The target was the MSMEG_0570 family nitrogen starvation response protein from Gammaproteobacteria.

Target sequence: MPSVNFTVKWPNGEQIQYYSPSTVIYKYLSMGQCYPSTQFLHQVENGLYAASERIRACYGFACSSAMDNLAMIKHQARLFELSPEDQITVIEMTNK

Starting antibody Fv, numbered sequentially along each chain: VH: QVQLVQSGAEVKKPGASVKVSCKGSGYTFRYHYMHWVRQAPGQRLEWIGEIFPLFSTPKYNQKFKGRVTLTVDISASTAYMELSSLRSEDTAVYYCAREAFRHRFANALDIWGQGTLVTVSS VL: DVVMTQSPLSLPVTPGEPASISCRSSQSLLDFLFIDLLNWYLQKPGQSPQLLIYGASNRFSGVPDRFSGSGSGTDFTLKISRVEAEDVGVYYCMQSLHSPFTFGQGTKVEIK

Backbone model:
Amino acid sequence: MPSVNFTVKWPNGEQIQYYSPSTVIYKYLSMGQCYPSTQFLHQVENGLYAASERIRACYGFACSSAMDNLAMIKHQARLFELSPEDQITVIEMTNK
Amino acid sequence: QVQLVQSGAEVKKPGASVKVSCKGSGYTFRYHYMHWVRQAPGQRLEWIGEIFPLFSTPKYNQKFKGRVTLTVDISASTAYMELSSLRSEDTAVYYCAREAFRHRFANALDIWGQGTLVTVSS
Amino acid sequence: DVVMTQSPLSLPVTPGEPASISCRSSQSLLDFLFIDLLNWYLQKPGQSPQLLIYGASNRFSGVPDRFSGSGSGTDFTLKISRVEAEDVGVYYCMQSLHSPFTFGQGTKVEIK
């Protein structure tokens, strides 16, 4: 099953690559899209939960990578102490 | 069943150190911030700090800066709090508490350990 | 540090009657996602604290519907519509927006 690497540019300019075990993430994130921080966090959470559920449905057992990446994203957001005005950009999405 | 089990009561002399353990079970340990909170006799609850297990990243209440160290052992699903240079006013029950994973839970502490009494006396 | 102020500090109640606890924050607790990072805990005698209400107004799983929370920003209220004997203990509000996280003084609820 194809997976997706997606690279996020955070408000401090830091670029971090994350991983979705399912292409379902494309229903939630778009390459090149700039998001208000509130919208990004909502959509990435829903997208990675959907990816986790897709893996469980297809293989009958959990793959931890979706939830690991969601945890990493939530931690990064907490460290930045984001405001509603902050913008987050998905600068790259590539199939693996 | 989700559970936090702490190490047993400790009696210490002033100037010593104490290290309290907190073992989590029934959930994915690395996803949840672990908090430490203490309660001196007759006093309100007091936040000591938090640690994010996946990256072992602590944040401390400034009141305890330099005396508290928070660590984790992910393979053992165990968090540790070490408090050094103990004083009599550090006598308290020390709790570990798990933060709920989803932001909609408002960073609430949804699971608490049973508490560890640390008594500091000369 | 954000100061959390509860009132009253002692609340003797007759069983079956309502109870109301106020919590005031020295700073707004509304975060950038428009969630009030204010949570309520009950510490029953001899027990660890337990979560009752999260995000000002949401009952945690297993909490009876006689408990309700309200308020936003700096002023919050916990209500018990009909106090029962099992509700005795100390109630704490806690803010989880500004480091260090801070608790109110506690409100001791007891049967008179």

All structures and effects on binding below were a prediction model's presumably reasonable guesses, not measurements.

The first candidate carried heavy-chain Tyr31Gln. The tyrosine had rested against target Met67, Asp68 and Ala71, with hydrogen bonds to Asp68 and the Ser64 backbone. The predicted verdict was a large gain, and this became the baseline, the design to beat. Glutamine kept the Met67 contact and the Asp68 hydrogen bond. A slimmer polar side chain probably fitted beside the aspartate more comfortably than a ring.

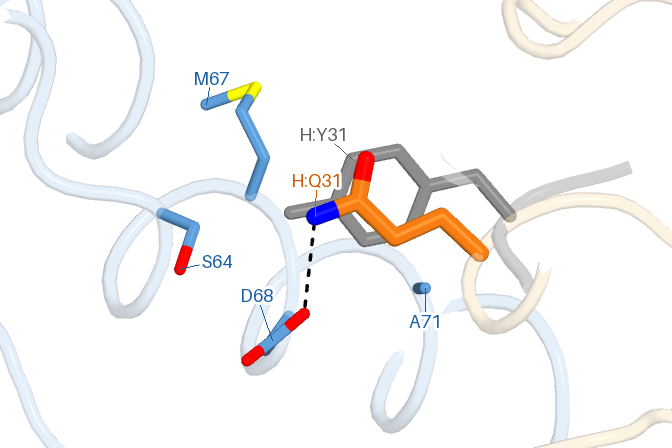
Heavy-chain Tyr31Gln, with the old side chain gray, the new one orange, and target Ser64, Met67, Asp68 and Ala71 blue. Here and below, any dashes link polar atoms that lie close in one sampled model; some don't hold up in repeat predictions, and the text doesn't count them.

Heavy-chain Arg102Gly replaced an arginine that formed a salt bridge with target Glu45 and leaned on Tyr49. One would expect this variant to bind about as tightly as the baseline, which stayed. Glycine only grazed target Lys74, and heavy-chain Phe101 lost its backbone hydrogen bond to that lysine. The salt bridge apparently added little, perhaps because water satisfied those charges nearly as well.

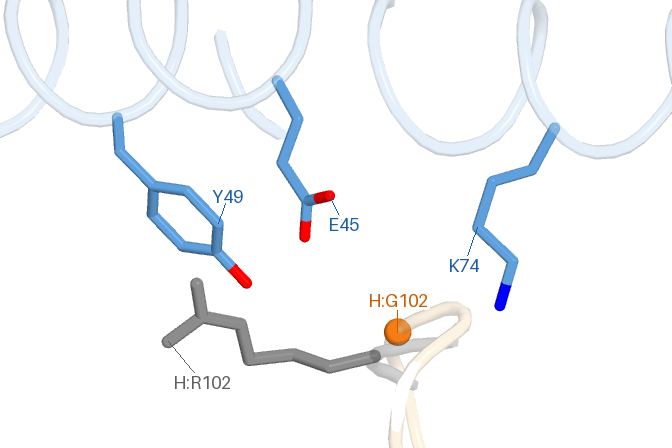
Heavy-chain Arg102Gly with target Glu45, Tyr49 and Lys74.

Heavy-chain Leu54Lys/Asn107Thr changed a leucine lying against target Asp68 and an asparagine that brushed Arg78. In silico, affinity declined sharply, and the pair was dropped. Lysine lay against target Met72 instead, while threonine hardly reached Arg78. This candidate alone could not apportion the loss.

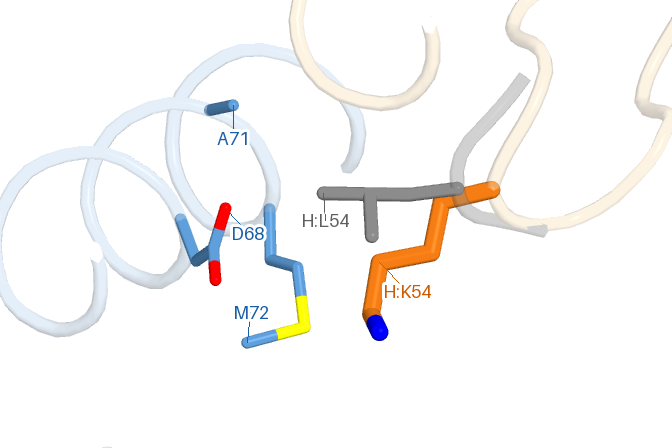
Heavy-chain Leu54Lys with target Asp68, Ala71 and Met72.

Light-chain Phe32Tyr added a hydroxyl to a ring seated among target Ser37, Leu41, Leu82, Ser83 and Pro84. The modelled grip was tighter than before, and the replacement joined the baseline. Tyrosine kept those contacts and hydrogen-bonded through its backbone to target Thr38, which light-chain Phe34 now also touched. The more polar ring may have helped the antibody loop settle where a target helix and loop met.

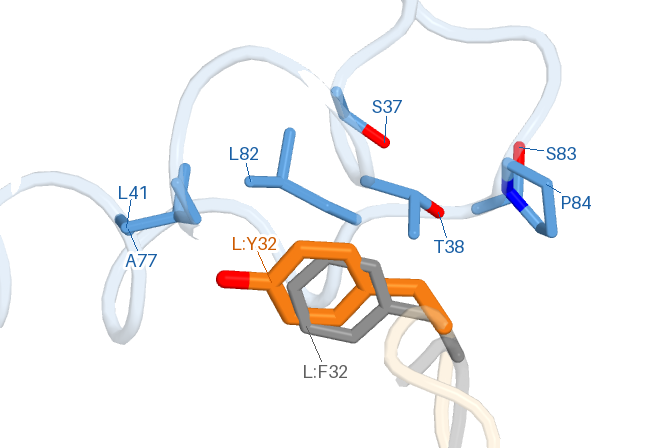
Light-chain Phe32Tyr with target Ser37, Thr38, Leu41 and Leu82 to Pro84.

Next came heavy-chain Tyr33Phe/Phe101Ile. The tyrosine had hydrogen-bonded to target His75 and touched Arg78; the phenylalanine had covered target Tyr49, Met67, Leu70 and Ala71, its backbone bonding to Lys74. Weaker binding was computed, and neither replacement was kept. Position 33 traded its hydrogen bond for simple contact, isoleucine missed Tyr49 and Ala71, and light-chain Tyr32 lost some of its hold. Either replacement could have been responsible.

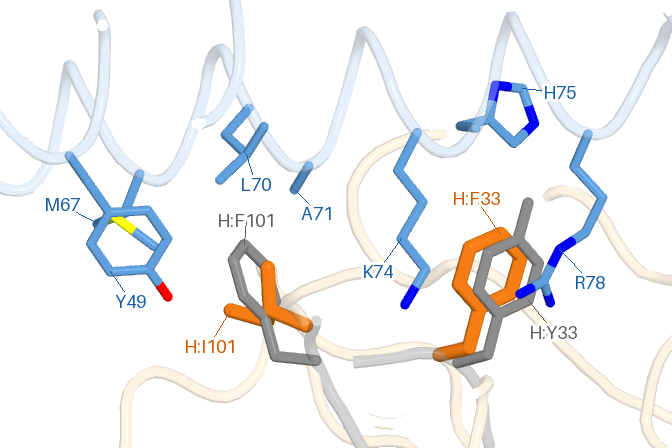
Heavy-chain Tyr33Phe/Phe101Ile with target Tyr49, Met67, Leu70, Ala71, His75 and Arg78.

Light-chain Tyr32Val replaced the ring spanning target Ser37, Leu41 and Leu82 to Pro84. The predicted verdict was a large loss, so tyrosine stayed. Valine retained the backbone bond to target Thr38 but otherwise reached only Ser83 and Pro84. That bond was apparently insufficient without a side chain long enough to bridge helix and loop.

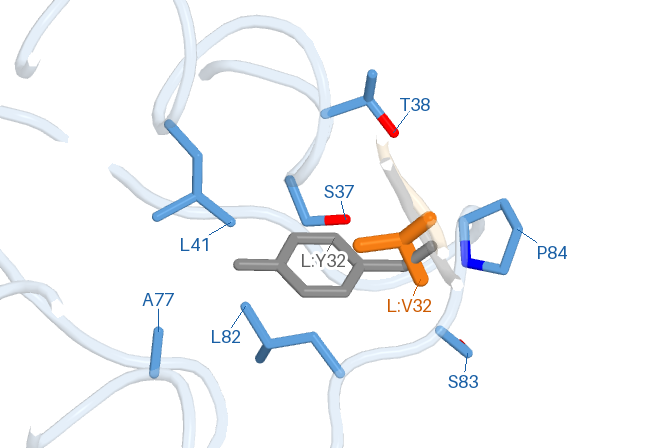
Light-chain Tyr32Val with target Ser37, Thr38, Leu41 and Leu82 to Pro84.

Heavy-chain Asn107Phe changed the asparagine at the fringe of target Arg78. One would expect this variant to bind more weakly than the baseline, and it was set aside. The ring engaged Arg78 no better, while heavy-chain Phe101 lost target Tyr49, Met67 and its bond to Lys74. The added bulk probably disturbed the loop carrying both residues.

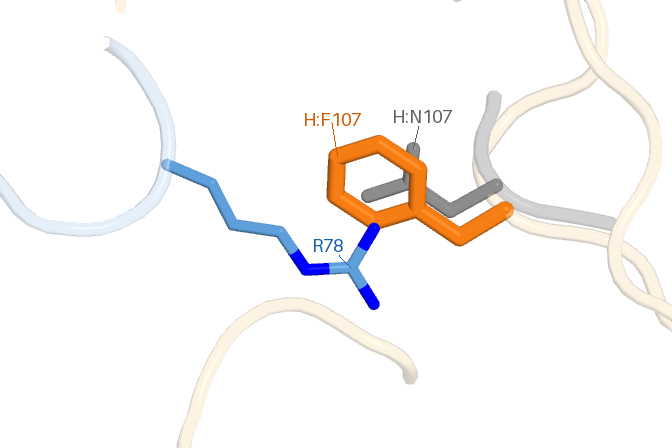
Heavy-chain Asn107Phe with target Arg78.

Light-chain Leu33Ser replaced a leucine resting on target Thr38 and Leu41. In silico, affinity declined, so leucine remained. Serine scarcely met Thr38, and light-chain Phe34 lost that contact too. A short polar side chain presumably covered this nonpolar patch poorly.

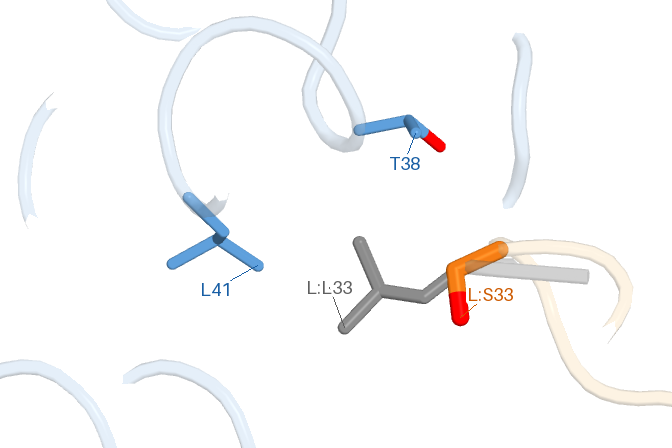
Light-chain Leu33Ser with target Thr38 and Leu41.

Heavy-chain Tyr33Phe was then tried alone, at the residue that hydrogen-bonded to target His75 and lay against Arg78. The modelled grip was looser than before, and the baseline held. Phenylalanine touched both residues but could not form the bond. The hydroxyl therefore seemed to matter, and new polar contacts from heavy-chain Glu99 and Ala100 to target Lys74 did not compensate.

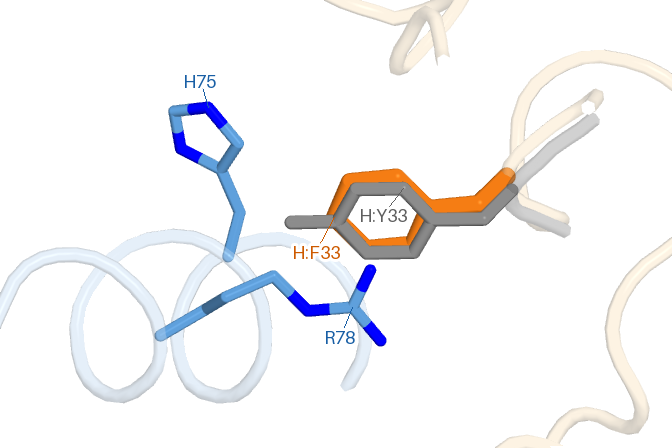
Heavy-chain Tyr33Phe with target His75 and Arg78.

Heavy-chain Phe55Leu/His103Leu changed a ring lying on target Met72 and His75 and a histidine that skimmed Glu45 and Lys74. Tighter binding was computed, and both replacements entered the baseline. Leu103 nestled against target Leu41, Glu45 and Lys74, its backbone bonding to Glu45, whereas Leu55 only grazed target His75. Heavy-chain Phe52 and Phe101 gained packing against Met72 and Lys74 respectively, and heavy-chain Arg102 lost its salt bridge. Leucine plausibly suited Leu41 and the hydrocarbon stems of the charged residues nearby, but neither replacement was tested alone.

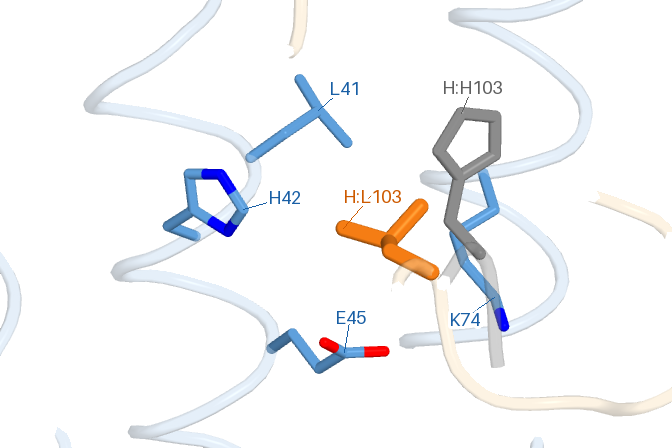
Heavy-chain His103Leu with target Leu41, His42, Glu45 and Lys74.

In heavy-chain Arg102Phe/light-chain Leu33Pro, the arginine had touched target Tyr49, and the leucine Thr38 and Leu41. The predicted verdict was a large loss, and the pair was discarded. Phenylalanine reached target Glu45, Tyr49 and Leu70, but heavy-chain Phe101 lost packing against Tyr49 and Lys74, and proline missed Leu41. Competition between neighbouring rings or proline's rigid backbone might have been to blame.

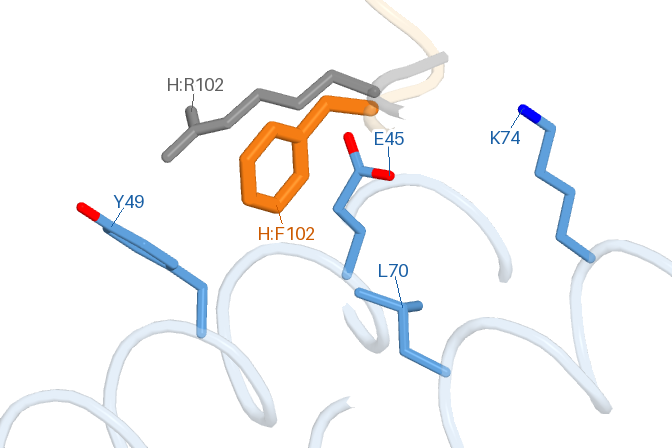
Heavy-chain Arg102Phe with target Glu45, Tyr49, Leu70 and Lys74.

Light-chain Tyr32Val recurred on the newer baseline, where the ring touched target Ser37, Leu41, Leu82 and Ser83. One would expect weaker binding from this variant, so tyrosine again stayed. Valine kept the backbone bond to target Thr38 and contacted Leu82 to Pro84, but once more missed Ser37 and Leu41, suggesting that reaching this part of the helix mattered.

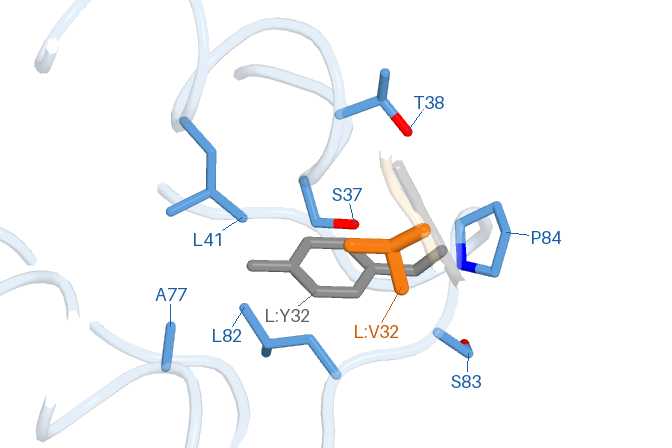
Light-chain Tyr32Val with target Ser37, Thr38, Leu41 and Leu82 to Pro84.

Heavy-chain Phe52Val/light-chain Tyr32Trp changed that same tyrosine along with a ring covering target Ala71, Met72 and His75. In silico, affinity fell steeply, and neither was retained. Valine touched only His75. Tryptophan added a hydrogen bond to the target Leu82 backbone but left Ser37 and Leu41. Lost helix packing at either site could have explained the result.

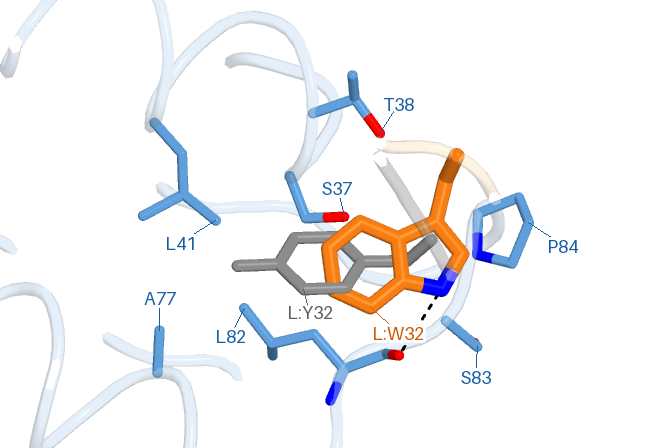
Light-chain Tyr32Trp with target Ser37, Thr38, Leu41 and Leu82 to Pro84.

In heavy-chain Gln31Asn/Asn107Glu, the glutamine had touched target Met67 and bonded to Asp68 and the Ser64 backbone, while the asparagine had brushed Arg78. The modelled grip was about as tight as before, leaving the baseline unchanged. Asn31 kept the Asp68 bond and met target Ala71 in place of Ser64 and Met67, and Glu107 formed a salt bridge with target Arg78. The effects may have cancelled, or both been small.

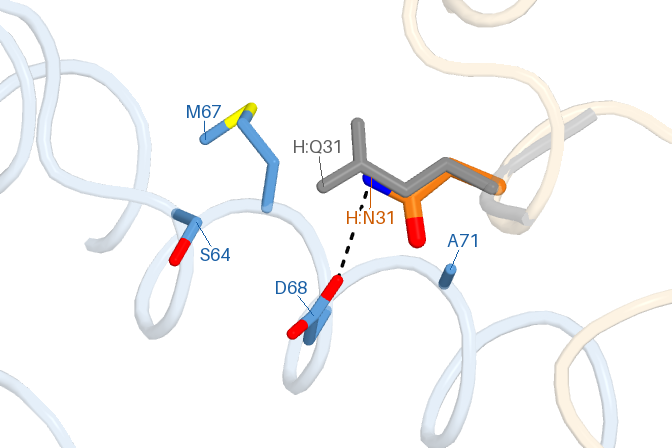
Heavy-chain Gln31Asn with target Ser64, Met67, Asp68 and Ala71.

Light-chain Phe34Tyr altered a ring lying against target Thr38 and Pro84. Essentially unaltered binding was computed, and phenylalanine stayed. Tyrosine made the same contacts, its hydroxyl apparently finding no useful partner.

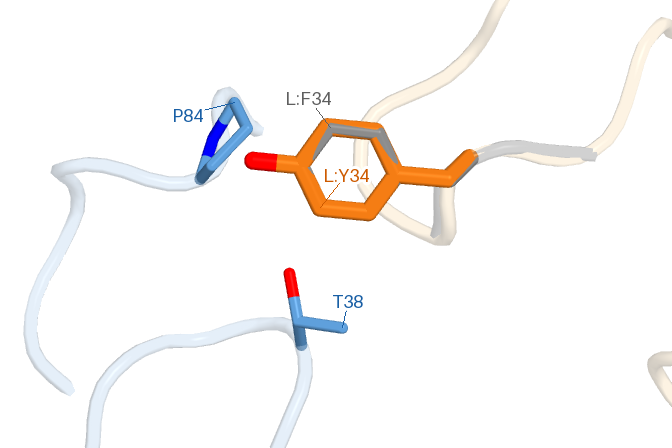
Light-chain Phe34Tyr with target Thr38 and Pro84.

Heavy-chain Phe52Arg replaced the ring over target Ala71, Met72 and His75. The predicted verdict was a large loss, and the candidate was dropped. The antibody could not be placed reliably, so no contacts explained the result. A flexible, charged side chain was presumably a poor match for this largely nonpolar surface.

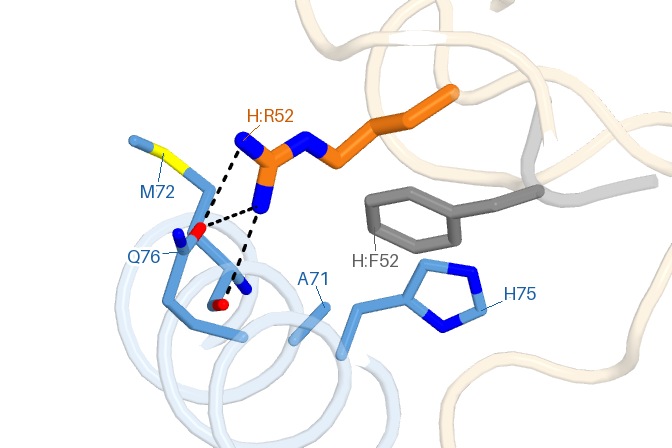
Heavy-chain Phe52Arg with target Ala71, Met72, His75 and Gln76.

Heavy-chain Phe52Asn/light-chain Phe101Asp changed the same heavy-chain ring and a light-chain ring that hardly met target Arg78. One would expect far weaker binding than from the baseline, which was kept. The antibody sat differently, with asparagine hydrogen-bonding to target Glu81 and the Leu79 backbone, and aspartate lacking a consistent partner. This fitted a need for the ring at position 52, although the aspartate may have contributed.

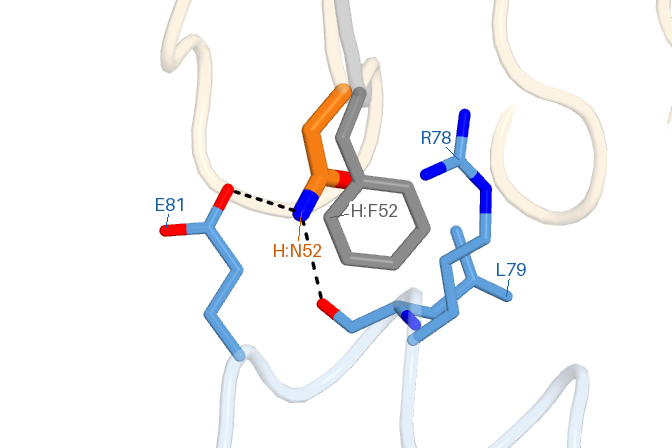
Heavy-chain Phe52Asn with target Arg78, Leu79 and Glu81, the old binder overlaid on the new pose.

Heavy-chain Leu54Lys, on its own, replaced the leucine touching target Asp68 and Met72. In silico, affinity declined, so leucine remained. Lysine touched the same residues, and the contacts offered little explanation. Since no salt bridge formed with Asp68, the charge may have been partly buried without compensation.

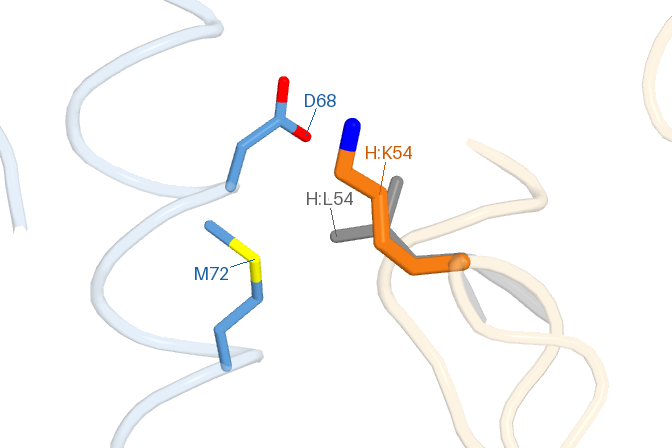
Heavy-chain Leu54Lys with target Asp68 and Met72.

The best design overall combined heavy-chain Tyr31Gln/Phe55Leu/His103Leu with light-chain Phe32Tyr, and was predicted to bind far better than the starting antibody.

Final sequence: VH: QVQLVQSGAEVKKPGASVKVSCKGSGYTFRQHYMHWVRQAPGQRLEWIGEIFPLLSTPKYNQKFKGRVTLTVDISASTAYMELSSLRSEDTAVYYCAREAFRLRFANALDIWGQGTLVTVSS VL: DVVMTQSPLSLPVTPGEPASISCRSSQSLLDYLFIDLLNWYLQKPGQSPQLLIYGASNRFSGVPDRFSGSGSGTDFTLKISRVEAEDVGVYYCMQSLHSPFTFGQGTKVEIK

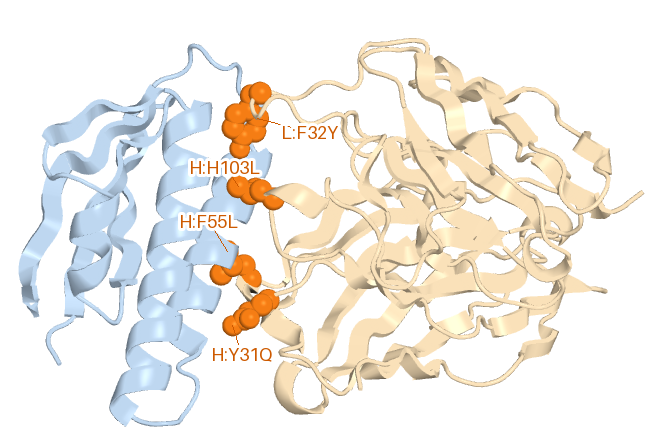
The final complex, with the target pale blue, the binder pale orange and side chains differing from the start as orange spheres.

Along the target helix from Ser64 to Arg78, the predictions favored a modest amide at heavy-chain 31 beside Asp68, a hydrogen-bonding tyrosine at heavy-chain 33 for His75, and phenylalanine and leucine at heavy-chain 52 and 54 around Met72. Heavy-chain Phe101, Leu55 and Leu103 were also favored, though only paired replacements tested them. Heavy-chain Arg30 formed a salt bridge with target Asp68, as heavy-chain Glu50 and Glu99 did with target Arg78, but none was varied. On the light chain, the predictions favored tyrosine at 32 to span target Leu41 and the Leu82 loop, and leucine at 33 against target Thr38 and Leu41, while accepting phenylalanine or tyrosine at 34.

They disfavored shrinking the rings at heavy-chain 52 and light-chain 32, positive charge at heavy-chain 52 or 54, a small polar residue at light-chain 33, and a bulky ring at heavy-chain 107. Salt bridges from heavy-chain 102 or 107 brought no clear predicted benefit. Well-fitted nonpolar packing, supported by suitably placed hydrogen bonds, appeared to matter most.